Biochemist: The target is a DUF2922 domain-containing protein: MPTTKTLRLTFVTSDNKKASINVPEAAGDLEEVQVRDAMDKIANANVFERKGVDLYTKAQSAQYIERTTTSVFNDSKSM

The starting nanobody, numbered sequentially, is: QVQLAESGGGLVQAGGSLRLSCAASGRTSITLAMGWFRQAPGKERDFVAGIMLFDEKKYYADSVKGRFTITRDNYKNTLYLQMDSLKPEDTAVYYCKGLFLDLRTLEVEYVWGQGTLVTVSS

Co-folded model of the target and the binder:
């Protein structure tokens, strides 16, 4: 049965809302320190080289999302 | 690694218009932000316009607000800068810059294009 694996990175934005980045087909063995480092770099990025233009305020959580689909029946043509 | 390629620069008279393009290519990544910078001869590189891909917020330098419009085509993975009402002081090499997240390693990387020259004659 198909299984998909996505790494979801959740941040707090500068207006105190939650925002997530989904990383499809992420490596399944990333360590907590690797994920935190990436999220810190994203949160601290100064891409436009301007004061007061923040992409995110801070990292909040990261989680792997796995979806398993088990067919009960399927009347479509043979696949 | 992601690569950025600008096009659309050239010579135009004051009051005219140009549209710059920046095509992103390379290995699979998530685009976090993209923007345009410019550098006139003898000057420091200055921010022109940018877009945060997450929430699609757009930012403009005061000197171009109302005259320049940044847009992005997600299907073509291409960033555009529509420049209207051009002035001689807009003469510069225009650079595309992006911030990317590698899907496999989670490496976060800034990438610059090579630049495209815009000359606005009086």
């Amino acid at each position: 049965m198909p299984t998909t694996k996505t790494l979801r990175l959740t941040f707090v934005t500068s207006d105190n809302k939650k925002a997530s980045i989904n990383v499809p087909e992420a490596a399944g063995d990333l360590e907590e320190v690797q994920v935190r480092d990436a999220m810190d770099k994203i949160a601290n990025a100064n891409v436009f080289e301007r004061k007061g233009v923040d992409l995110y305020t801070k990292a909040q959580s990261a989680q792997y999302i796995e979806r398993t689909t088990t067919s009960v029946f399927n009347d479509s043509k043979s696949m | 690694q992601v690569q950025l390629a600008e096009s659309g620069g050239g010579l135009v008279q004051a009051g005219g218009s140009l549209r710059l393009s920046c095509a992103a290519s390379g290995r699979t990544s998530i685009t976090l932000a993209m923007g345009w910078f410019r550098q006139a001869p003898g000057k420091e590189r200055d921010f022109v316009a940018g877009i945060m891909l997450f929430d699609e917020k757009k930012y403009y330098a005061d000197s171009v607000k109302g005259r320049f419009t940044i847009t992005r085509d997600n299907y073509k993975n291409t960033l555009y800068l529509q420049m209207d009402s051009l002035k001689p002081e807009d003469t510069a090499v225009y650079y595309c810059k992006g911030l990317f997240l590698d899907l496999r390693t989670l490496e976060v990387e800034y990438v610059w294009g090579q630049g495209t020259l815009v000359t606005v004659s009086s």

Structural biologist: All structures and binding effects here are computed rather than measured, and may be mistaken.

Biochemist: Would F54Q, in CDR2, make the binder better?

Structural biologist: Probably, yes, and it becomes the reference, the best design so far. Glutamine keeps phenylalanine's contact with target Y56 and trades target A19 for I21, while binder D55 gains target L55. A flexible polar side chain may fit more easily beside this strand.

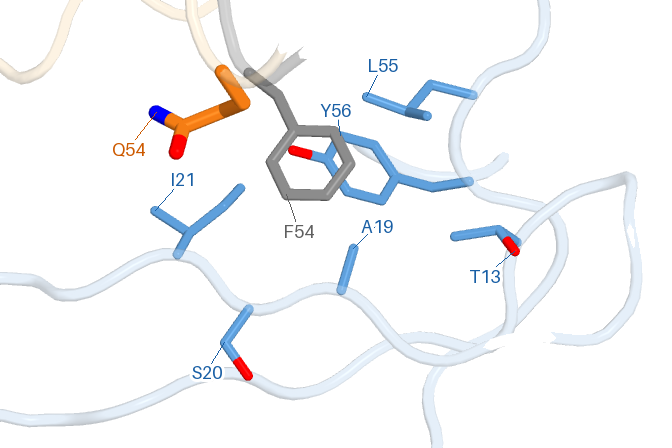
F54Q near target A19, I21 and Y56, with the old side chain gray, the new one orange and target residues blue. Dashes in these pictures mark polar contacts in a single prediction; the text counts only contacts that most of the models share.

Biochemist: Does D55H, next door, sacrifice binding strength?

Structural biologist: Yes, predicted strength falls. Aspartate touches only target L55; histidine adds target A19, S20 and a hydrogen bond to Y56. Elsewhere, though, binder K97 loses its packing on target V47 and its salt bridge to E49, which may outweigh those gains.

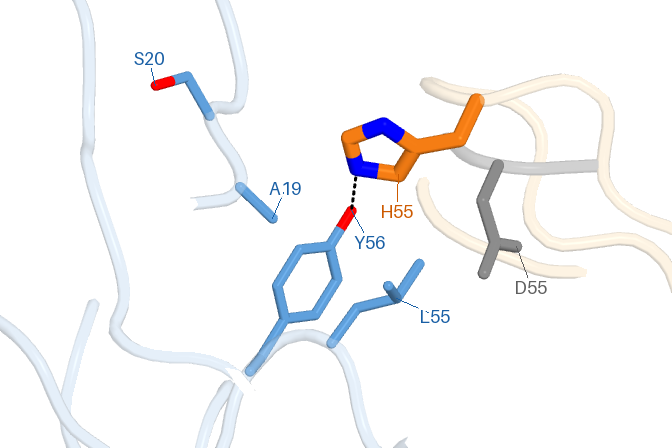
D55H near target A19, S20, L55 and Y56.

Biochemist: Does L99G, in CDR3, undermine what the reference does well?

Structural biologist: Yes, it is predicted to. Leucine rests against target V47, which glycine hardly reaches. Binder L106 and V108 also lose contacts, despite a new salt bridge from binder E107 to target K41. Glycine may leave a gap and loosen the loop.

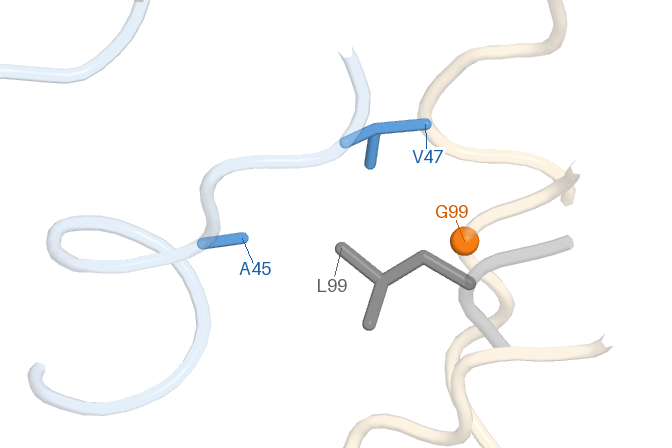
L99G near target A45 and V47.

Biochemist: Would K97L improve the binder?

Structural biologist: Probably not; it looks far worse. This CDR3 lysine lies against target V47, hydrogen-bonds to its backbone and pairs with target E49. Leucine can form neither polar link, a plausible cause, although the variant yields no reliable bound structure to inspect.

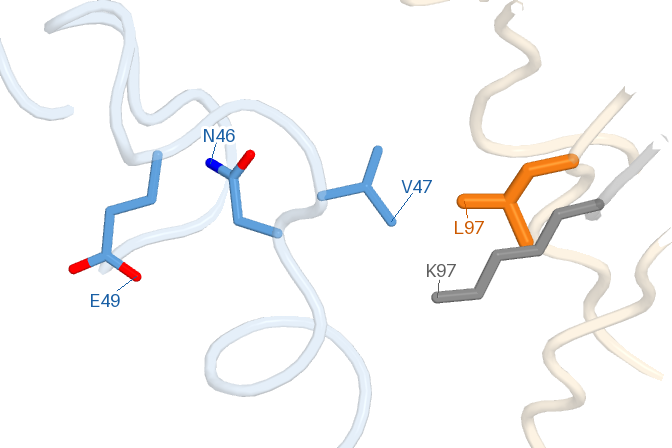
K97L near target N46, V47 and E49.

Biochemist: Does L101Q cost binding strength?

Structural biologist: Yes, the predicted loss is large. Leucine in this CDR3 position meets I42 on a target helix. With glutamine the binder cannot be placed with confidence, so I can only infer that a polar amide suits this hydrophobic surface poorly.

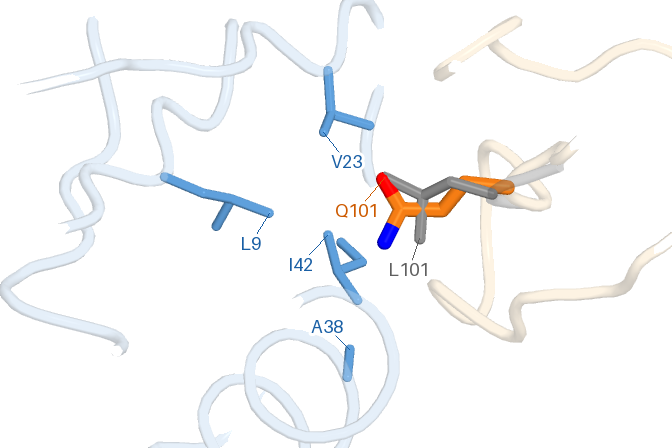
L101Q near target L9, V23, A38 and I42.

Biochemist: Does Y110L, at the end of CDR3, undercut the reference?

Structural biologist: No, the prediction is that it builds on it, so Y110L is carried forward. Leucine gives up tyrosine's hydrogen bond to the target N46 backbone but still touches V47. Binder L99 gains target A45, and binder M52 gains target L55 and Y56. The smaller side chain may let the surfaces settle together.

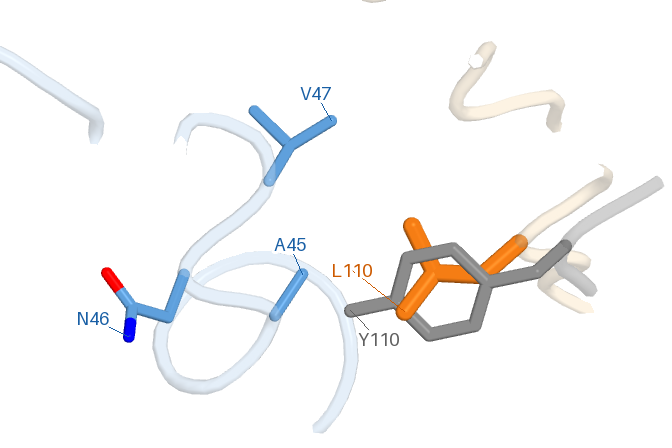
Y110L near target A45, N46 and V47.

Biochemist: Would L101F make this new reference better?

Structural biologist: Probably not; it looks worse. The ring keeps target I42 and adds L9 and A38, but binder I30 loses target V23 and binder L103 loses target P24. The added bulk may push neighbouring binder residues off that strand.

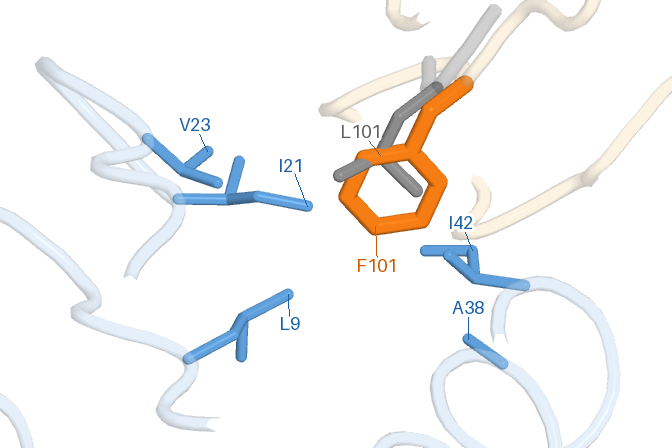
L101F near target L9, A38 and I42.

Biochemist: Does I30L, in CDR1, sacrifice strength?

Structural biologist: No, modelled strength is preserved. Both isomers touch target V23, so branching seems to matter little here, and binder Q54 loses target Y56 at no evident cost. With no gain, the reference keeps isoleucine.

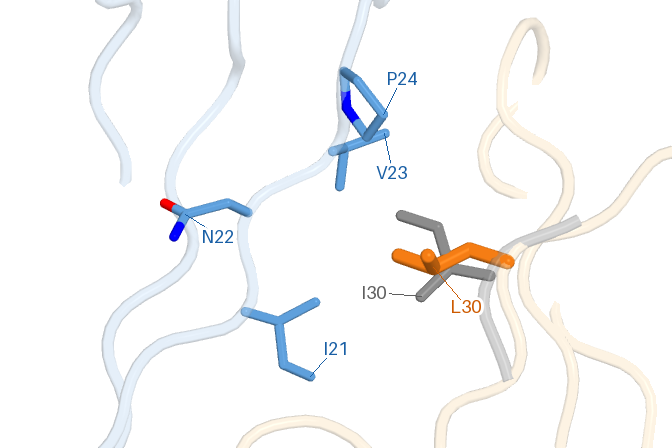
I30L near target I21, V23 and P24.

Biochemist: Does L106Y undermine the reference?

Structural biologist: Yes, it is expected to. This CDR3 leucine nestles among target L7, V23, L30, V35 and A38. Tyrosine retains only L30 of those, while reaching target A27 and hydrogen-bonding to its backbone. That bond apparently cannot repay leaving a hydrophobic pocket.

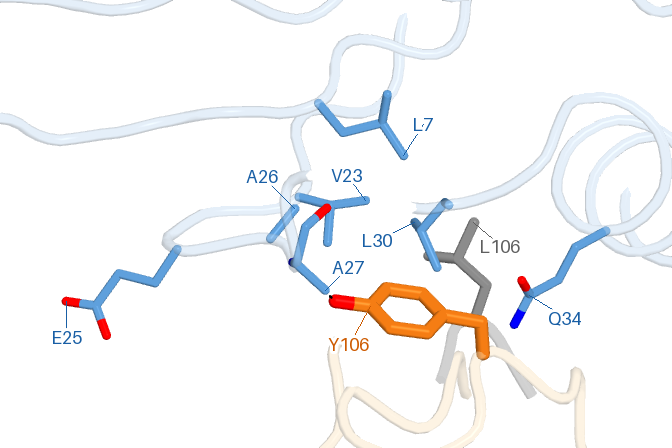
L106Y near target L7, V23, A27 and L30.

Biochemist: Would L103Y, in the same loop, help?

Structural biologist: Probably not; it looks unchanged, and leucine stays. Leucine covers target V23 and P24, whereas tyrosine shifts to target E25. One patch of packing seems to substitute for another.

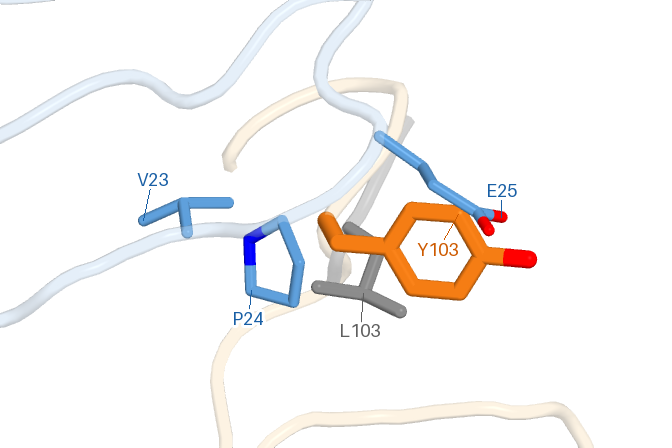
L103Y near target V23, P24 and E25.

Biochemist: Does G50R, in CDR2, give up binding strength?

Structural biologist: Yes, computed strength drops sharply. Glycine only grazes target F48; arginine presses against it and hydrogen-bonds to the target E49 backbone. However, binder A33 loses target V47 and binder F37 loses target E49. The target loop may need the room that glycine leaves.

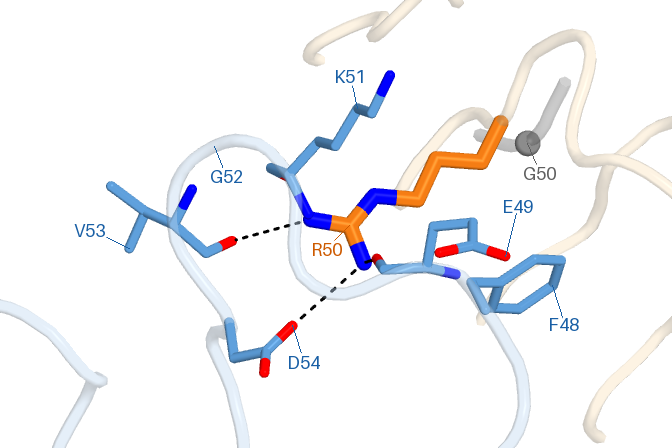
G50R near target F48, E49 and V53.

Biochemist: Does L99V erode what the reference does well?

Structural biologist: Yes, severely, according to the prediction. Leucine spans target A45 and V47, while valine reaches only V47, and binder L110 loses its own contact there. Together with the glycine round, this suggests the position needs leucine's reach, though the contacts don't explain why the penalty is so large.

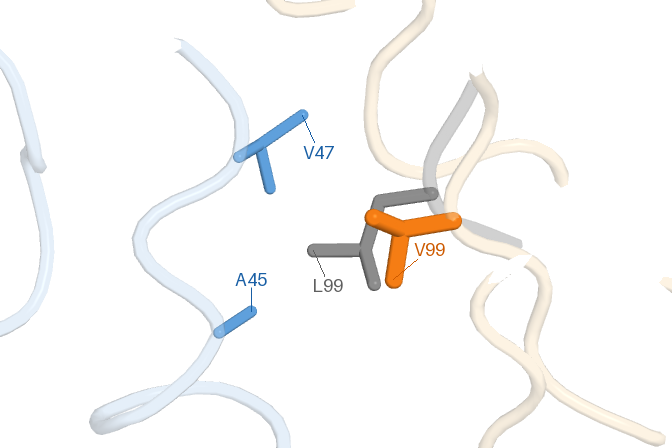
L99V near target A45 and V47.

Biochemist: Would Y59H, in CDR2, make the binder better?

Structural biologist: Probably not; it looks about the same. Histidine lies against target F48 and V53 just as tyrosine does, so the smaller ring appears sufficient. The reference keeps tyrosine.

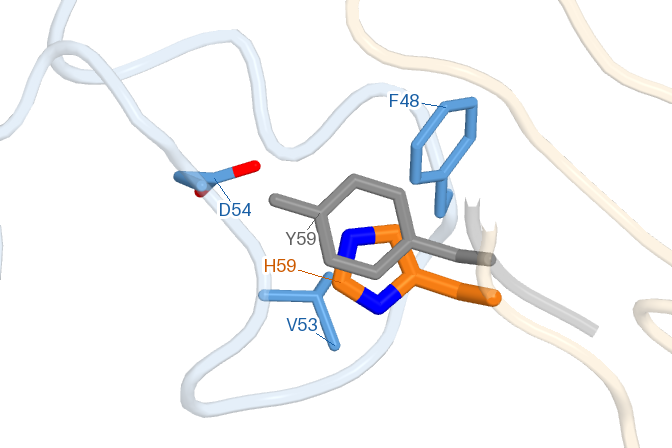
Y59H near target F48 and V53.

Biochemist: Does Y59N sacrifice strength?

Structural biologist: No, predicted strength holds, though the edit isn't carried forward. Asparagine keeps target V53 and lets go of F48. That contact seems dispensable, perhaps because other binder residues already surround the target's ring.

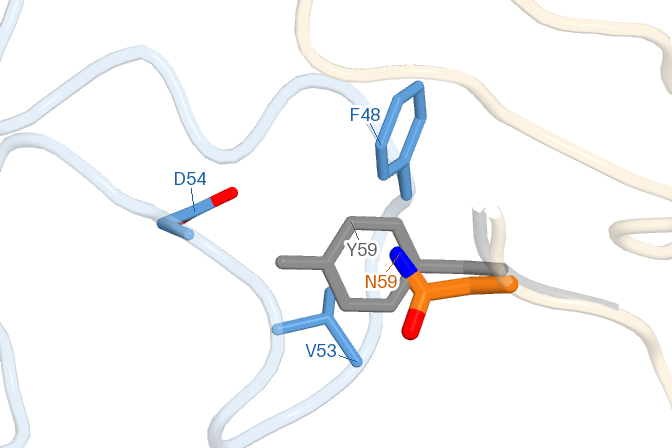
Y59N near target F48 and V53.

Biochemist: Does L101W set the reference back?

Structural biologist: Yes, it is predicted to be worse. Tryptophan leaves target I42 for L7, V23, L30 and A38, much of the pocket that binder L106 occupies. L106 loses target L7, and binder L103 loses target P24. As with phenylalanine, a large ring seems to compete with its neighbours.

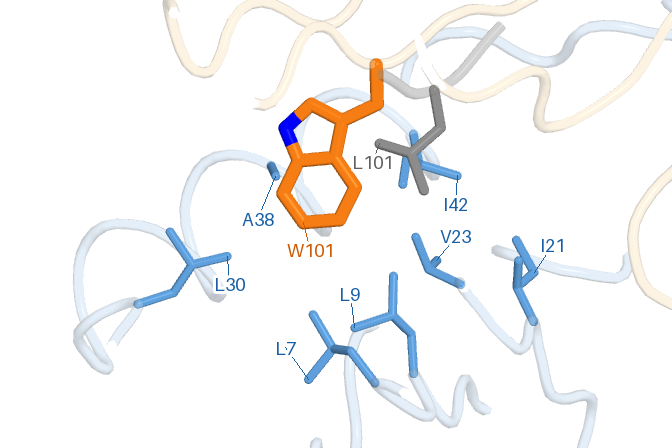
L101W near target L7, V23, L30, A38 and I42.

Biochemist: Would M52Y, in CDR2, improve the binder?

Structural biologist: Probably, yes, and it joins the reference. Tyrosine keeps methionine's contacts with target F48, L55 and Y56, adds V47, V53 and D54, and hydrogen-bonds to the backbone of target V53 and L55. Binder Q54 also gains a hydrogen bond to the target N22 backbone, and binder D55 one to target Y56. Some packing goes, including binder L101 on target I42, but a ring tipped with a hydroxyl seems to suit both the loop's hydrophobic side chains and its polar backbone.

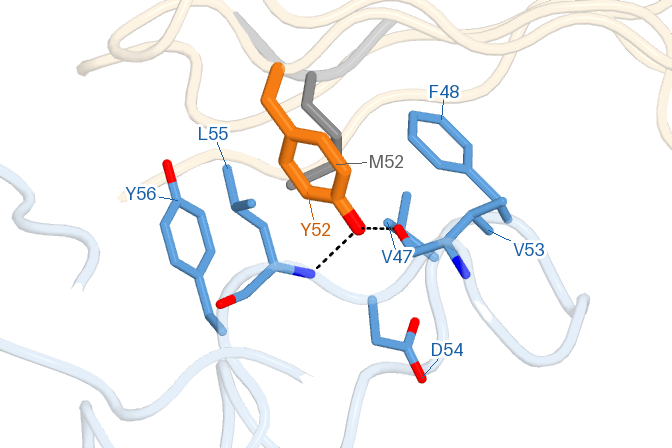
M52Y near target F48, V53, L55 and Y56.

Biochemist: On this reference, does D55H sacrifice strength?

Structural biologist: No, here strength is expected to be preserved. Aspartate now already hydrogen-bonds to target Y56; histidine keeps that bond and the L55 contact, adding packing on target A19 and Y56. Unlike in the earlier round, binder K97 keeps its salt bridge, which may explain the difference. Aspartate stays.

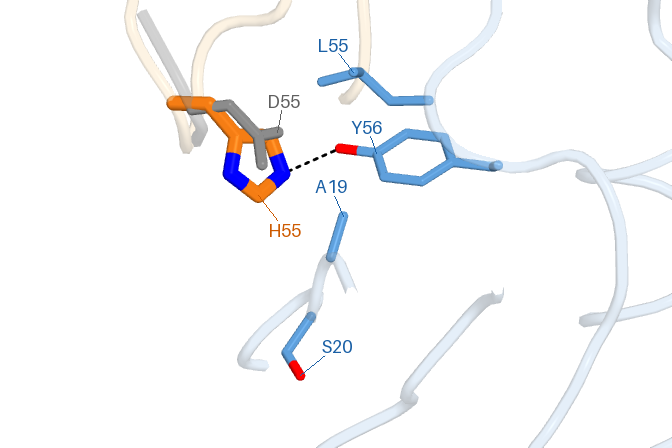
D55H near target A19, L55 and Y56.

Biochemist: Which design is best overall?

Structural biologist: F54Q+Y110L+M52Y, predicted to be far better than the start, with a confidently modelled interface: QVQLAESGGGLVQAGGSLRLSCAASGRTSITLAMGWFRQAPGKERDFVAGIYLQDEKKYYADSVKGRFTITRDNYKNTLYLQMDSLKPEDTAVYYCKGLFLDLRTLEVELVWGQGTLVTVSS

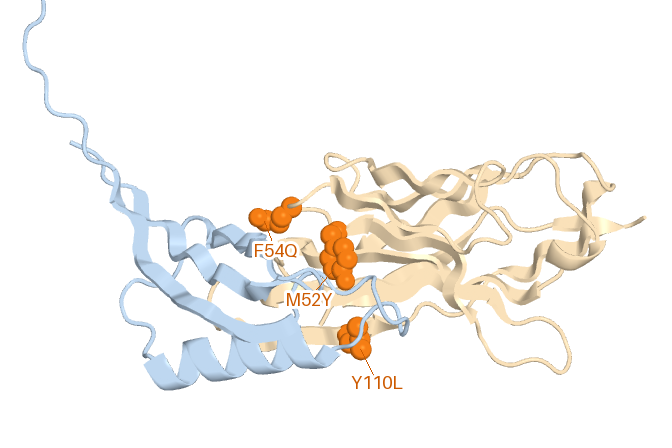
The whole final complex, with the target pale blue, the binder pale orange and the side chains changed by F54Q+Y110L+M52Y as orange spheres.

Biochemist: What does this target want from a binder?

Structural biologist: The predictions favor a close fit around the target loop from V47 to Y56. On the binder, that means tyrosine at 52 for packing and backbone hydrogen bonds, lysine at 97 to pair with target E49, and leucines at 99 and 110 against target V47. Binder A33, F37 and F47 surround target F48, while glutamine at binder position 54 suits the nearby strand. Aliphatic side chains at binder 106 and 108 cover the target helix around A38.

Binder positions 30, 59 and 103 tolerate the substitutions tried, and 55 depends on context. The predictions disfavor arginine at 50, losing the lysine at 97, shortening 99, a polar or aromatic replacement for leucine at 101, and tyrosine at 106. Extra contacts at one position are worth weighing against what the rest of the interface gives up.